Side-chain recognition between a nanobody and a DUF1801 protein

The target is a DUF1801-containing protein from a mine drainage metagenome.

Target sequence: MAPRKSDGAPPKAAPDLEQVAEAMRETIRAVGPELRVEQKWGTPWYIGQDLVVAVGAFGHHVGVEFWRGTSLRDPSHLLEGTGKNLRHVKLRTVADATNPEMRALVREAIRLDLVEEKRVR

Starting nanobody, numbered sequentially along the chain: QVQLVESGGGSVQAGGSLRLSCAASGTTLSDYAAGWFRQAPGKEREGVAALQAEYGNIYYADSVKGRFTVSLDNAKNTVYLQMNSLKPEDTALYYCAAGELGSSFAAFFEDELYWGQGTQVTVSA

This is the structural model for those sequences.
């Protein structure tokens, strides 16, 4: 039985997942260069007027979580989740992170941030 | 129907310890994000600690990091909060909560959850 590496500290990305996470961060920076980054709930969040999108490693995938996820147009059905506001996408490869549809979701999330009122955090 | 029942609250002097328990029925907590919130009088409810057992992730608020430990006993379907080195500012009504797994803890702290009834913790100087 392989040892488990959960010791109470935030998990670190495996080398493969770090490459996926970096590709996703590059996608976000390319689409939204004015977004700033702050840590929220142990995960870096990209922020415009309000929270926009977060990227982090979670077990076996890179997670991309959208603050206004329920309001995003998602014709390819990439978004998962059933919560009131947030939706997420699970990425496993660099190709997932550079997918034009992921870029479109980020662009739409930034557009919503510019036109919608700030939510209570 | 998901039900969460807290226990273990009480009064203790500063520096003391308490262990809160939250037994769940109607669901399997290891498939959820589970954890603890607290609300002190006159303040907003705040997240304290949470875990995503499937992912092996744990989150603690800065104010409790190093003093509190959240854990899950799968066999008893129970999430615990071990509170050590308690301070008067830890005085609050503590709530167990469970929610759908998200990619981050944001969903747990900002979306709708299943809630317990709350258990009072009082820490005197």
């Amino acid at each position: 039985m392989a040892p488990r590496k959960s010791d109470g500290a935030p998990p670190k990305a495996a080398p493969d997942l770090e490459q996926v996470a970096e590709a996703m961060r590059e996608t976000i920076r390319a689409v939204g260069p004015e977004l700033r980054v702050e840590q929220k709930w142990g995960t870096p969040w990209y922020i415009g007027q309000d929270l926009v999108v977060a990227v982090g490693a979670f077990g076996h995938h890179v997670g991309v979580e959208f603050w206004r996820g329920t309001s995003l147009r998602d014709p390819s059905h990439l978004l998962e989740g059933t919560g009131k506001n947030l939706r997420h996408v699970k990425l496993r490869t660099v190709a997932d992170a550079t997918n034009p549809e992921m870029r479109a979701l980020v662009r739409e999330a930034i557009r919503l941030d510019l036109v919608e009122e700030k939510r209570v955090r | 129907q998901v039900q969460l029942v807290e226990s273990g609250g009480g009064s203790v002097q500063a520096g003391g310890s308490l262990r809160l328990s939250c037994a769940a029925s109607g669901t399997t907590l290891s498939d959820y994000a589970a954890g603890w919130f607290r609300q002190a009088p006159g303040k907003e409810r705040e997240g304290v600690a949470a875990l995503q057992a499937e992912y092996g992730n744990i989150y603690y608020a800065d104010s409790v990091k190093g003093r509190f430990t959240v854990s899950l006993d799968n066999a008893k379907n129970t999430v615990y909060l071990q509170m050590n080195s308690l301070k008067p500012e830890d005085t609050a009504l503590y709530y167990c909560a469970a929610g759908e797994l998200g990619s981050s803890f944001a969903a747990f702290f900002e979306d709708e959850l299943y809630w317990g009834q709350g258990t009072q913790v009082t820490v005197s100087a």

All structures and binding effects described here come from computed models of the complex, not from measurement.

1. The first design combines Y59E in CDR2 with D111T in CDR3. In the starting nanobody, which serves as the template, Tyr59 rests against target Trp41, while Asp111 lies against target Gly83 and Lys84 and hydrogen-bonds to the backbone of Lys84 and Asn85. In this variant, the predicted bond with the target is far weaker than in the template. No reliable binding pose emerges, so the new contacts are unknown. Losing either the aromatic contact or the loop-binding carboxylate could be responsible, and neither mutation is kept.

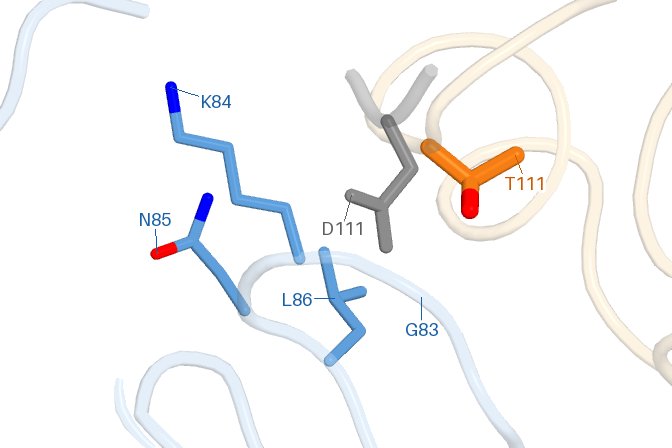
D111T near target Gly83, Lys84, Asn85 and Leu86, with the variant laid onto the earlier pose, the old side chain in gray, the new one in orange and target residues in blue. Throughout, dashed lines are the polar contacts of just the one model drawn; the text follows the consensus of the predictions, so the two can differ.

2. E54R in CDR2 and L113K in CDR3 replace two residues that have no consistent contact with the target. Predicted affinity improves over the template. Neither new side chain settles against the target, but binder Glu112 gains a salt bridge to target Lys84, and binder Asp111 adds a hydrogen bond to the backbone of target Leu86. Binder Ser103 loses some contact with target Phe58. The benefit may be indirect, through altered charge or loop conformation, and cannot be assigned to either mutation alone. Both enter the template.

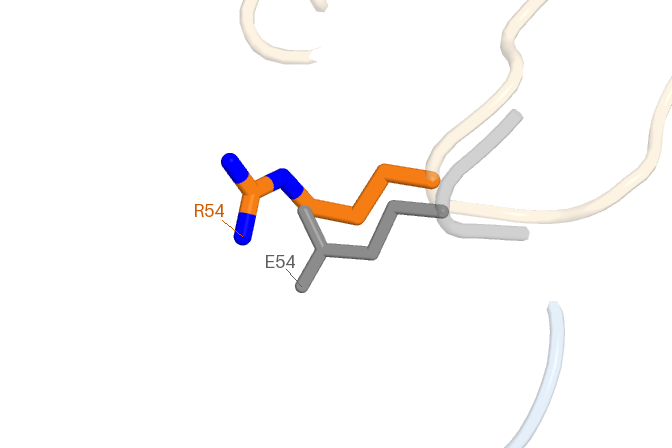
E54R, with no target residue near enough to be drawn.

3. L101N and F109V alter two hydrophobic residues of CDR3: Leu101 only grazes target His88, whereas Phe109 lies against target Trp41. Here the pair lowers predicted binding. Asn101 makes no lasting contact, Val109 still meets Trp41, and binder Ser103 loses a backbone hydrogen bond to target Glu65. Valine probably covers the indole ring less well than phenylalanine does, although this design does not separate the two mutations. The template is unchanged.

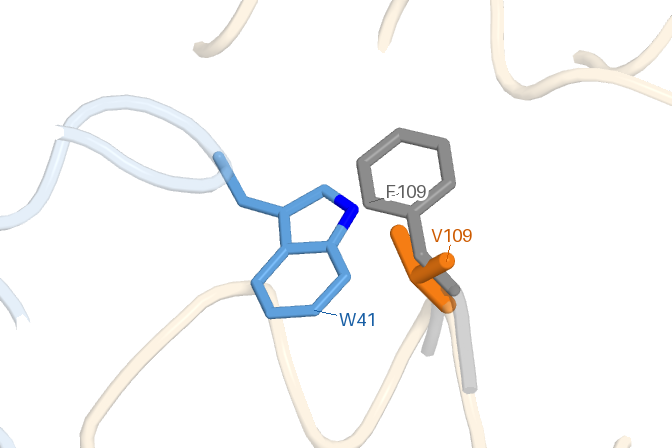
F109V beside target Trp41.

4. E110A shortens a CDR3 glutamate that leans on target Trp41 and Trp67. In the E110A variant, the modelled bond with the target is about as strong as in the template. Ala110 still touches both tryptophans and makes a backbone hydrogen bond to target Arg119. Binder Tyr59 also reaches target Gly42, and binder Asp111 engages target Asn85 more fully. The carboxylate at position 110 appears dispensable, or else the new contacts offset its loss. The template keeps Glu110.

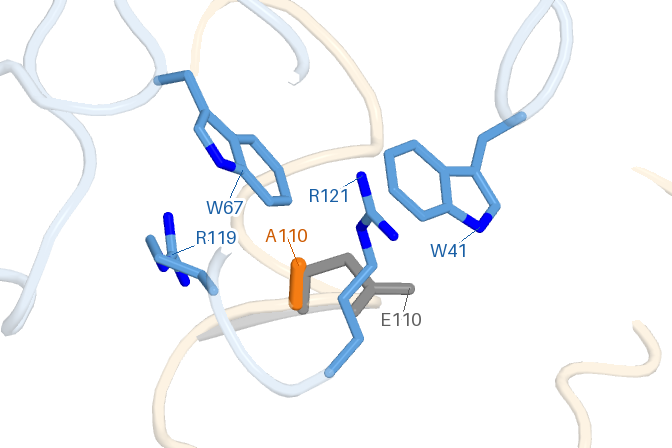
E110A among target Trp41, Trp67, Arg119 and Arg121.

5. F109V now appears alone, removing the binder's phenyl ring from its place against target Trp41. Predicted affinity is greatly diminished relative to the template. Val109 still contacts the tryptophan, but binder Glu110 no longer does, and binder Asp111 loses both its packing and its hydrogen bond at target Lys84. Phenylalanine may therefore brace the neighboring stretch of CDR3 as well as cover the indole. The contacts do not explain why the penalty is smaller when L101N is also present. Phe109 stays.

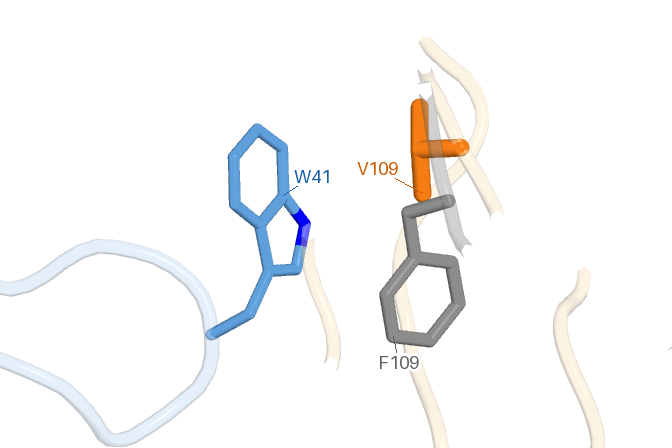
F109V as a single mutation, with target Trp41.

6. E100N changes a CDR3 residue that lies along target Gly81 and Thr82 and hydrogen-bonds to the backbone of Thr82 and Gly83. Here the mutation keeps predicted binding roughly steady. Asn100 makes a hydrogen bond to Thr82, while binder Asp111 loses its bonds to the backbone of target Asn85 and Leu86. Binder Ser104 trades its packing against target Thr43 for Glu65. A shorter, neutral polar group seems able to hold this edge of the target loop, though it is unclear why the lost bonds cost so little. The template retains Glu100.

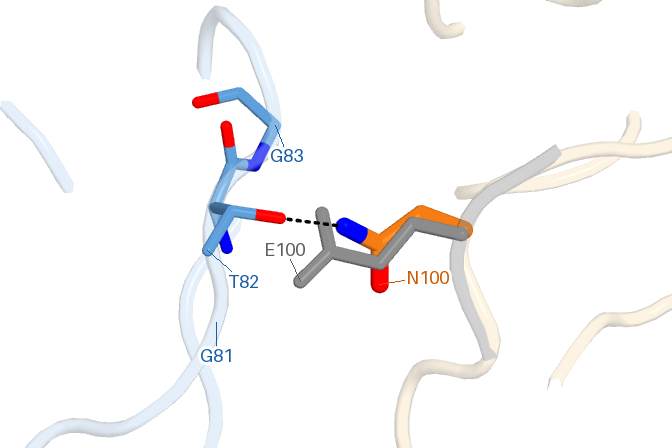
E100N beside target Gly81, Thr82 and Gly83.

7. D111Y replaces the binder aspartate that nestles against target Gly83, Lys84 and Leu86 and hydrogen-bonds to the backbone of Lys84, Asn85 and Leu86. In the D111Y variant, the computed bond with the target is far weaker than in the template. Tyr111 merely brushes Lys84. A compact carboxylate can accept hydrogen bonds from successive backbone NH groups in a loop, an arrangement that a bulky phenol is unlikely to reproduce. The mutation is dropped.

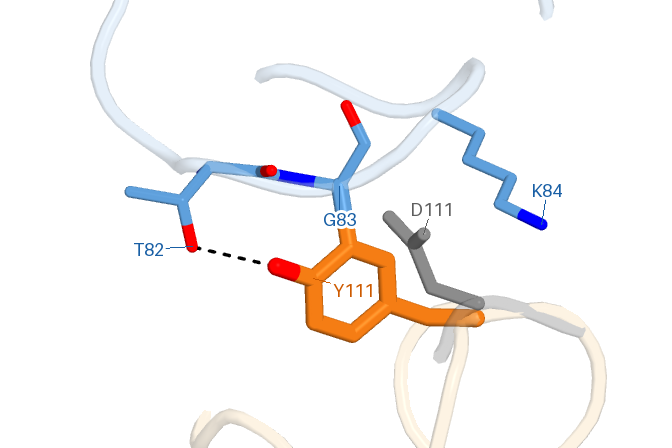
D111Y near target Thr82, Gly83 and Lys84, with the old binder laid onto the new pose.

8. D111W puts an indole in place of the same aspartate, the binder's link to the target backbone from Lys84 to Leu86. Predicted affinity is diminished relative to the template. The pose shifts, and Trp111 settles against target Asn85 and Arg119. Binder Ser103 gains contact with target Phe58 as binder Glu100 leaves target Gly81. The new packing may repay part of the lost hydrogen bonding, which would explain a milder penalty than with tyrosine. Asp111 remains in the template.

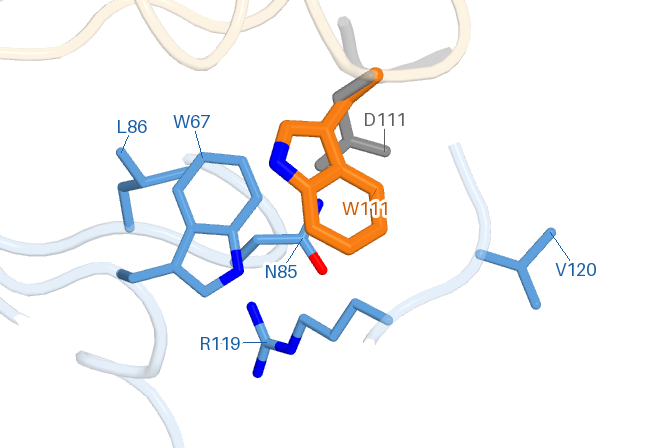
D111W with target Trp67, Asn85, Leu86, Arg119 and Val120, the old binder laid onto the new pose.

9. A106W enlarges a CDR3 alanine that sits against target Trp41 and Trp45. Here the mutation sharply lowers predicted binding, and the models give no dependable placement of the nanobody. A methyl group probably suits the limited space beside the two tryptophans, whereas another indole would hold the surfaces apart. The template keeps Ala106.

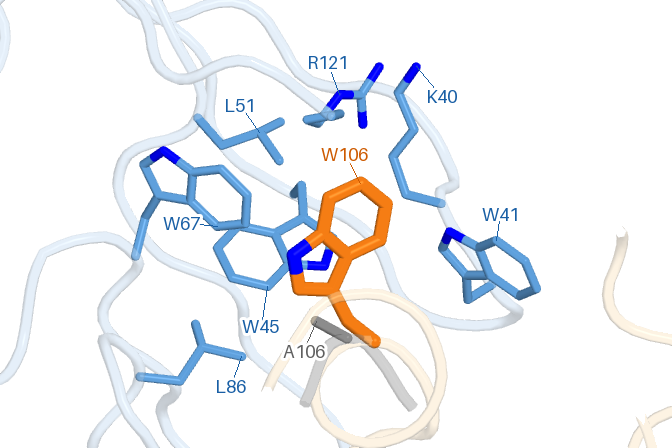
A106W among target Lys40, Trp41, Trp45, Leu51, Trp67, Leu86 and Arg121.

10. Y55R in CDR2 is paired with A107P in CDR3. Tyr55 rests on target Phe58 and His61, and Ala107 makes only glancing contact with target Glu65 and Leu86. In this variant, the bond with the target is predicted to be far weaker than in the template. The pose is too uncertain to assign contacts. Arginine may be a poor substitute on the aromatic patch, or proline may distort CDR3 by restricting its backbone; the design cannot distinguish these causes. Neither mutation is carried forward.

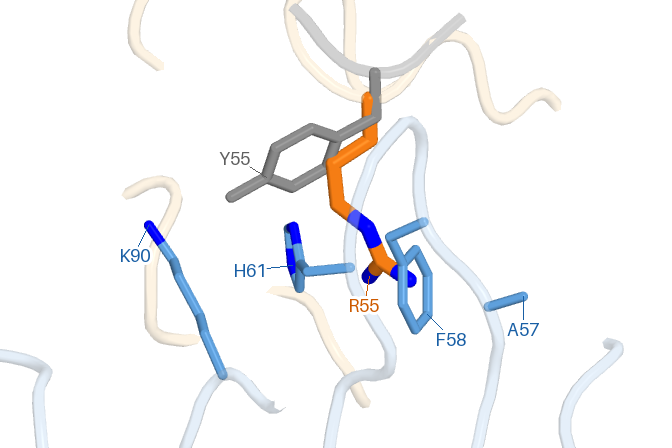
Y55R near target Ala57, Phe58, His61 and Lys90, with the variant laid onto the earlier pose.

11. A53W adds bulk at a CDR2 position where alanine has no regular partner on the target. Modelled affinity improves over the template. Trp53 finds no regular partner either, and the only contact change is the loss of the backbone hydrogen bond from binder Ser103 to target Glu65. The contacts do not account for the gain, although the indole might help support the binder's own loops. Trp53 joins the template.

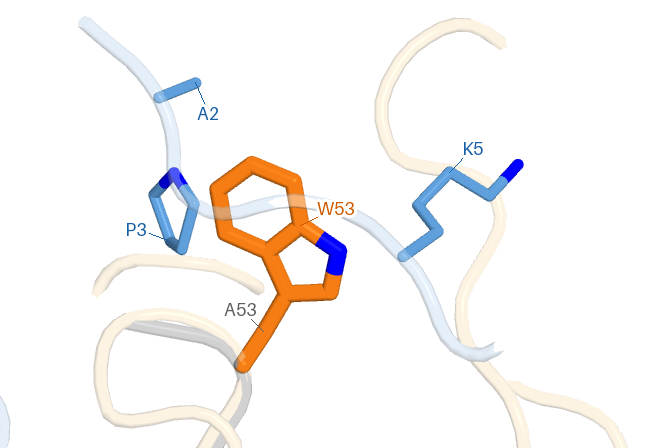
A53W with target Ala2, Pro3 and Lys5, the old binder laid onto the new pose.

12. R54Y and G102Q change binder Arg54, which has no stable target contact, and binder Gly102, which lightly touches target Glu65 and His88. Here the two mutations lower predicted binding. Tyr54 just reaches target Pro10, and Gln102 presses against Glu65 and His88, but binder Ser103 loses its own contact with that histidine. Glutamine may crowd its neighbor, or the loss of glycine's flexibility or arginine's charge may matter. Both mutations are set aside.

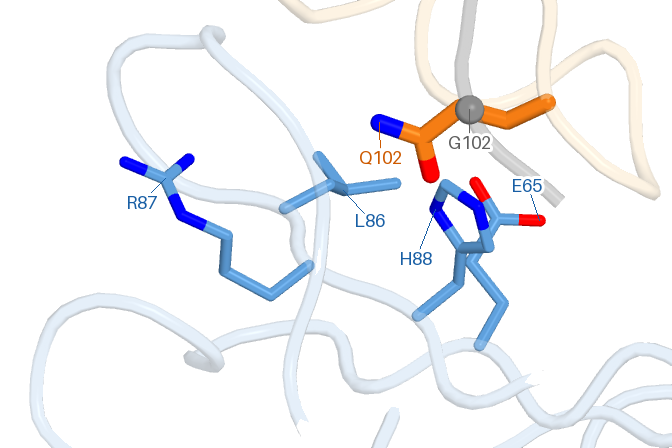
G102Q beside target Glu65, Leu86, Arg87 and His88.

13. W53M exchanges the CDR2 tryptophan, which has no persistent target contact, for a flexible hydrophobic side chain. In the W53M variant, the expected bond with the target is weaker than in the template. Met53 likewise has no persistent contact. Binder Ser103 regains its backbone hydrogen bond to target Glu65, while binder Glu112 loses its salt bridge to target Lys84. Since tryptophan outperforms both alanine and methionine, a large, rigid ring may help indirectly by shaping the binding surface. Trp53 is retained.

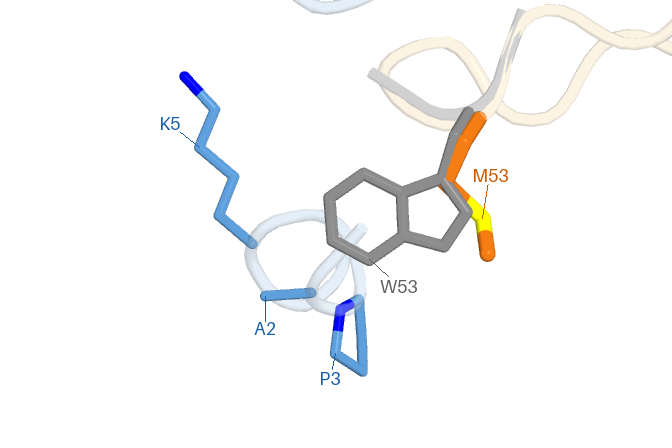
W53M with target Ala2, Pro3 and Lys5.

14. E100G removes the binder side chain that lies against target Gly81 and Thr82 and bonds to the backbone of Thr82 and Gly83. Predicted affinity falls far below that of the template. Gly100 has no firm hold on the target, and the pose shifts, bringing binder Trp53 against target Met1. Given that asparagine is tolerated in design 6, the position seems to need a polar side chain that reaches the loop more than it needs a charge. Glycine may also loosen CDR3. Glu100 stays.

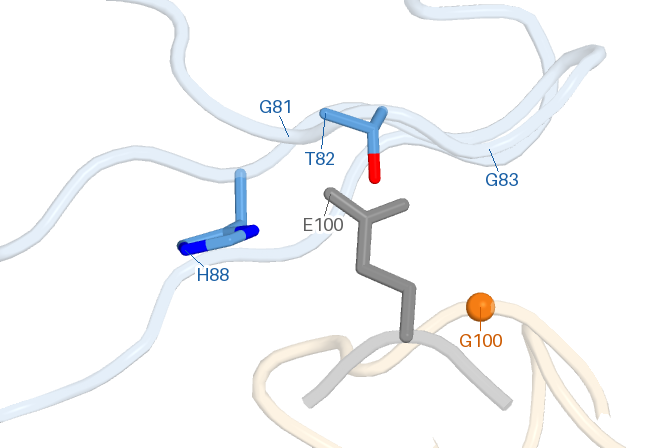
E100G near target Gly81, Thr82, Gly83 and His88.

15. S103Y replaces a small CDR3 residue that touches Phe58, Gly63 and His88 on the target's strands. Here the mutation raises predicted binding. The pose adjusts, and Tyr103 spreads across target Gly56, His61, Val62, Gly63, His88 and Lys90. Binder Asn57 also gains contact with target Pro11, and binder Asp111 with target Asn85. Glycines in a sheet leave the backbone exposed, probably forming a shallow hollow that a flat ring fills better than serine can. Tyr103 enters the template.

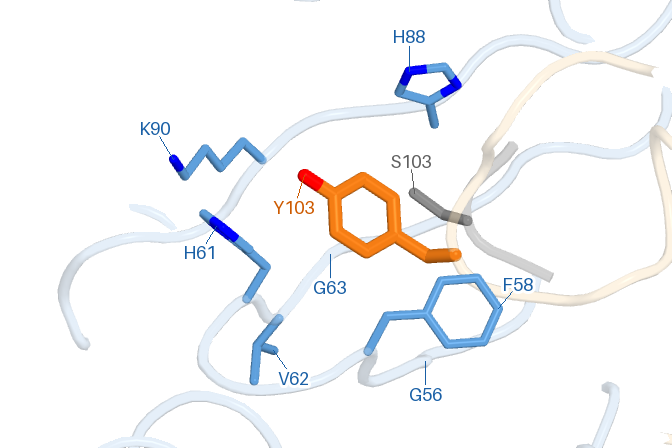
S103Y among target Gly56, Phe58, His61, Val62, Gly63, His88 and Lys90.

16. Q52R lengthens a CDR2 residue that only skims target Phe58 and gives it a positive charge. In the Q52R variant, the predicted bond with the target is far weaker than in the template. Arg52 lies against Phe58 in a shifted pose. Binder Tyr103 exchanges contact with target Val62 for Glu65, binder Glu100 leaves target Gly81, and binder Asp111 gains a hydrogen bond to target Asn85. Making room for arginine may unseat better-fitting residues, outweighing the added contacts. The template keeps Gln52.

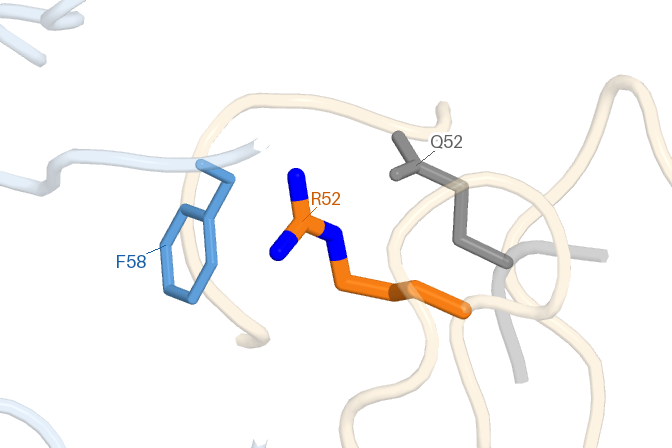
Q52R beside target Phe58.

17. Y32R changes a CDR1 tyrosine that makes no sustained contact with the target. Computed affinity is diminished relative to the template. Arg32 makes no such contact either, but binder Tyr103 loses touch with target Val62, and binder Asp111 gains a hydrogen bond to target Asn85. These small changes do not clearly explain the result; the tyrosine may support the binding loops from within the nanobody. The mutation is not kept.

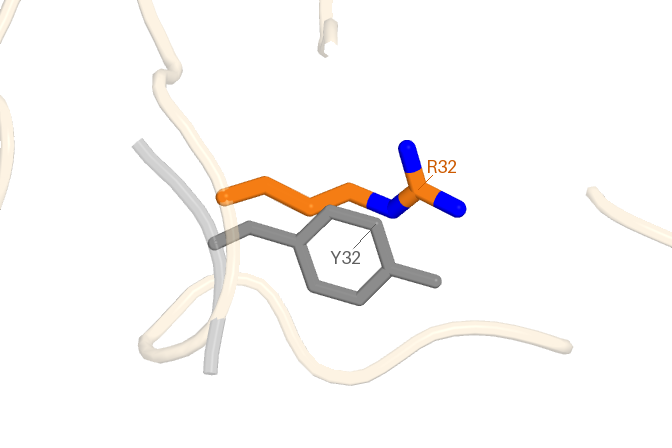
Y32R, with no target residue close enough to be shown.

The best design overall is design 15, which carries A53W, E54R, S103Y and L113K. It is predicted to bind far better than the starting nanobody, and its interface is modelled with confidence.

Final sequence: QVQLVESGGGSVQAGGSLRLSCAASGTTLSDYAAGWFRQAPGKEREGVAALQWRYGNIYYADSVKGRFTVSLDNAKNTVYLQMNSLKPEDTALYYCAAGELGYSFAAFFEDEKYWGQGTQVTVSA

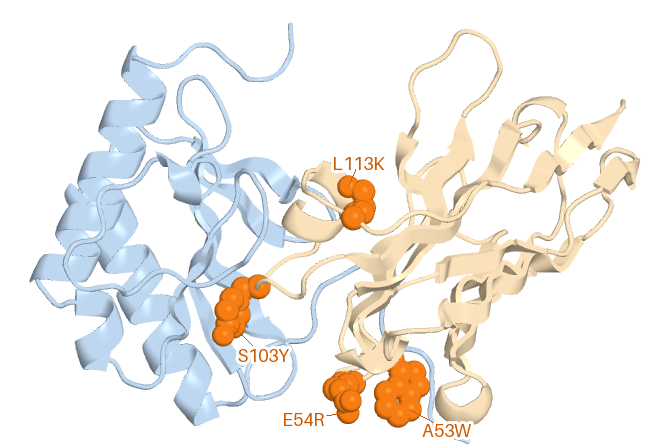
The whole final complex, with the target in pale blue, the binder in pale orange and the side chains that differ from the start as orange spheres.

Against this target, the predictions favor a CDR3 that serves three neighboring surfaces. The target loop from Gly81 to Leu86 calls for polar partners: aspartate at binder position 111 to engage its backbone, and glutamate or asparagine at 100. The target strands around Gly56, Gly63 and His88 prefer tyrosine to serine at binder position 103, while binder Ser104 hydrogen-bonds to target Glu65. The tryptophan-rich patch around target Trp41 is best met by a small alanine at binder position 106 and phenylalanine at 109, with either glutamate or alanine at 110.

Outside CDR3, the favored design keeps binder Tyr55 against target Phe58 and His61, and binder Tyr59 against target Trp41, although neither tyrosine is tested alone. Away from direct contact, the models prefer binder Trp53, Tyr32 and the Arg54 and Lys113 pair. They disfavor aromatic residues at binder position 111, glycine at 100, tryptophan at 106, valine at 109 and arginine at 52. At the interface, added bulk is predicted to help where the target's sheet appears to leave room, and to hurt where a small side chain already fits closely or bonds to the target's backbone.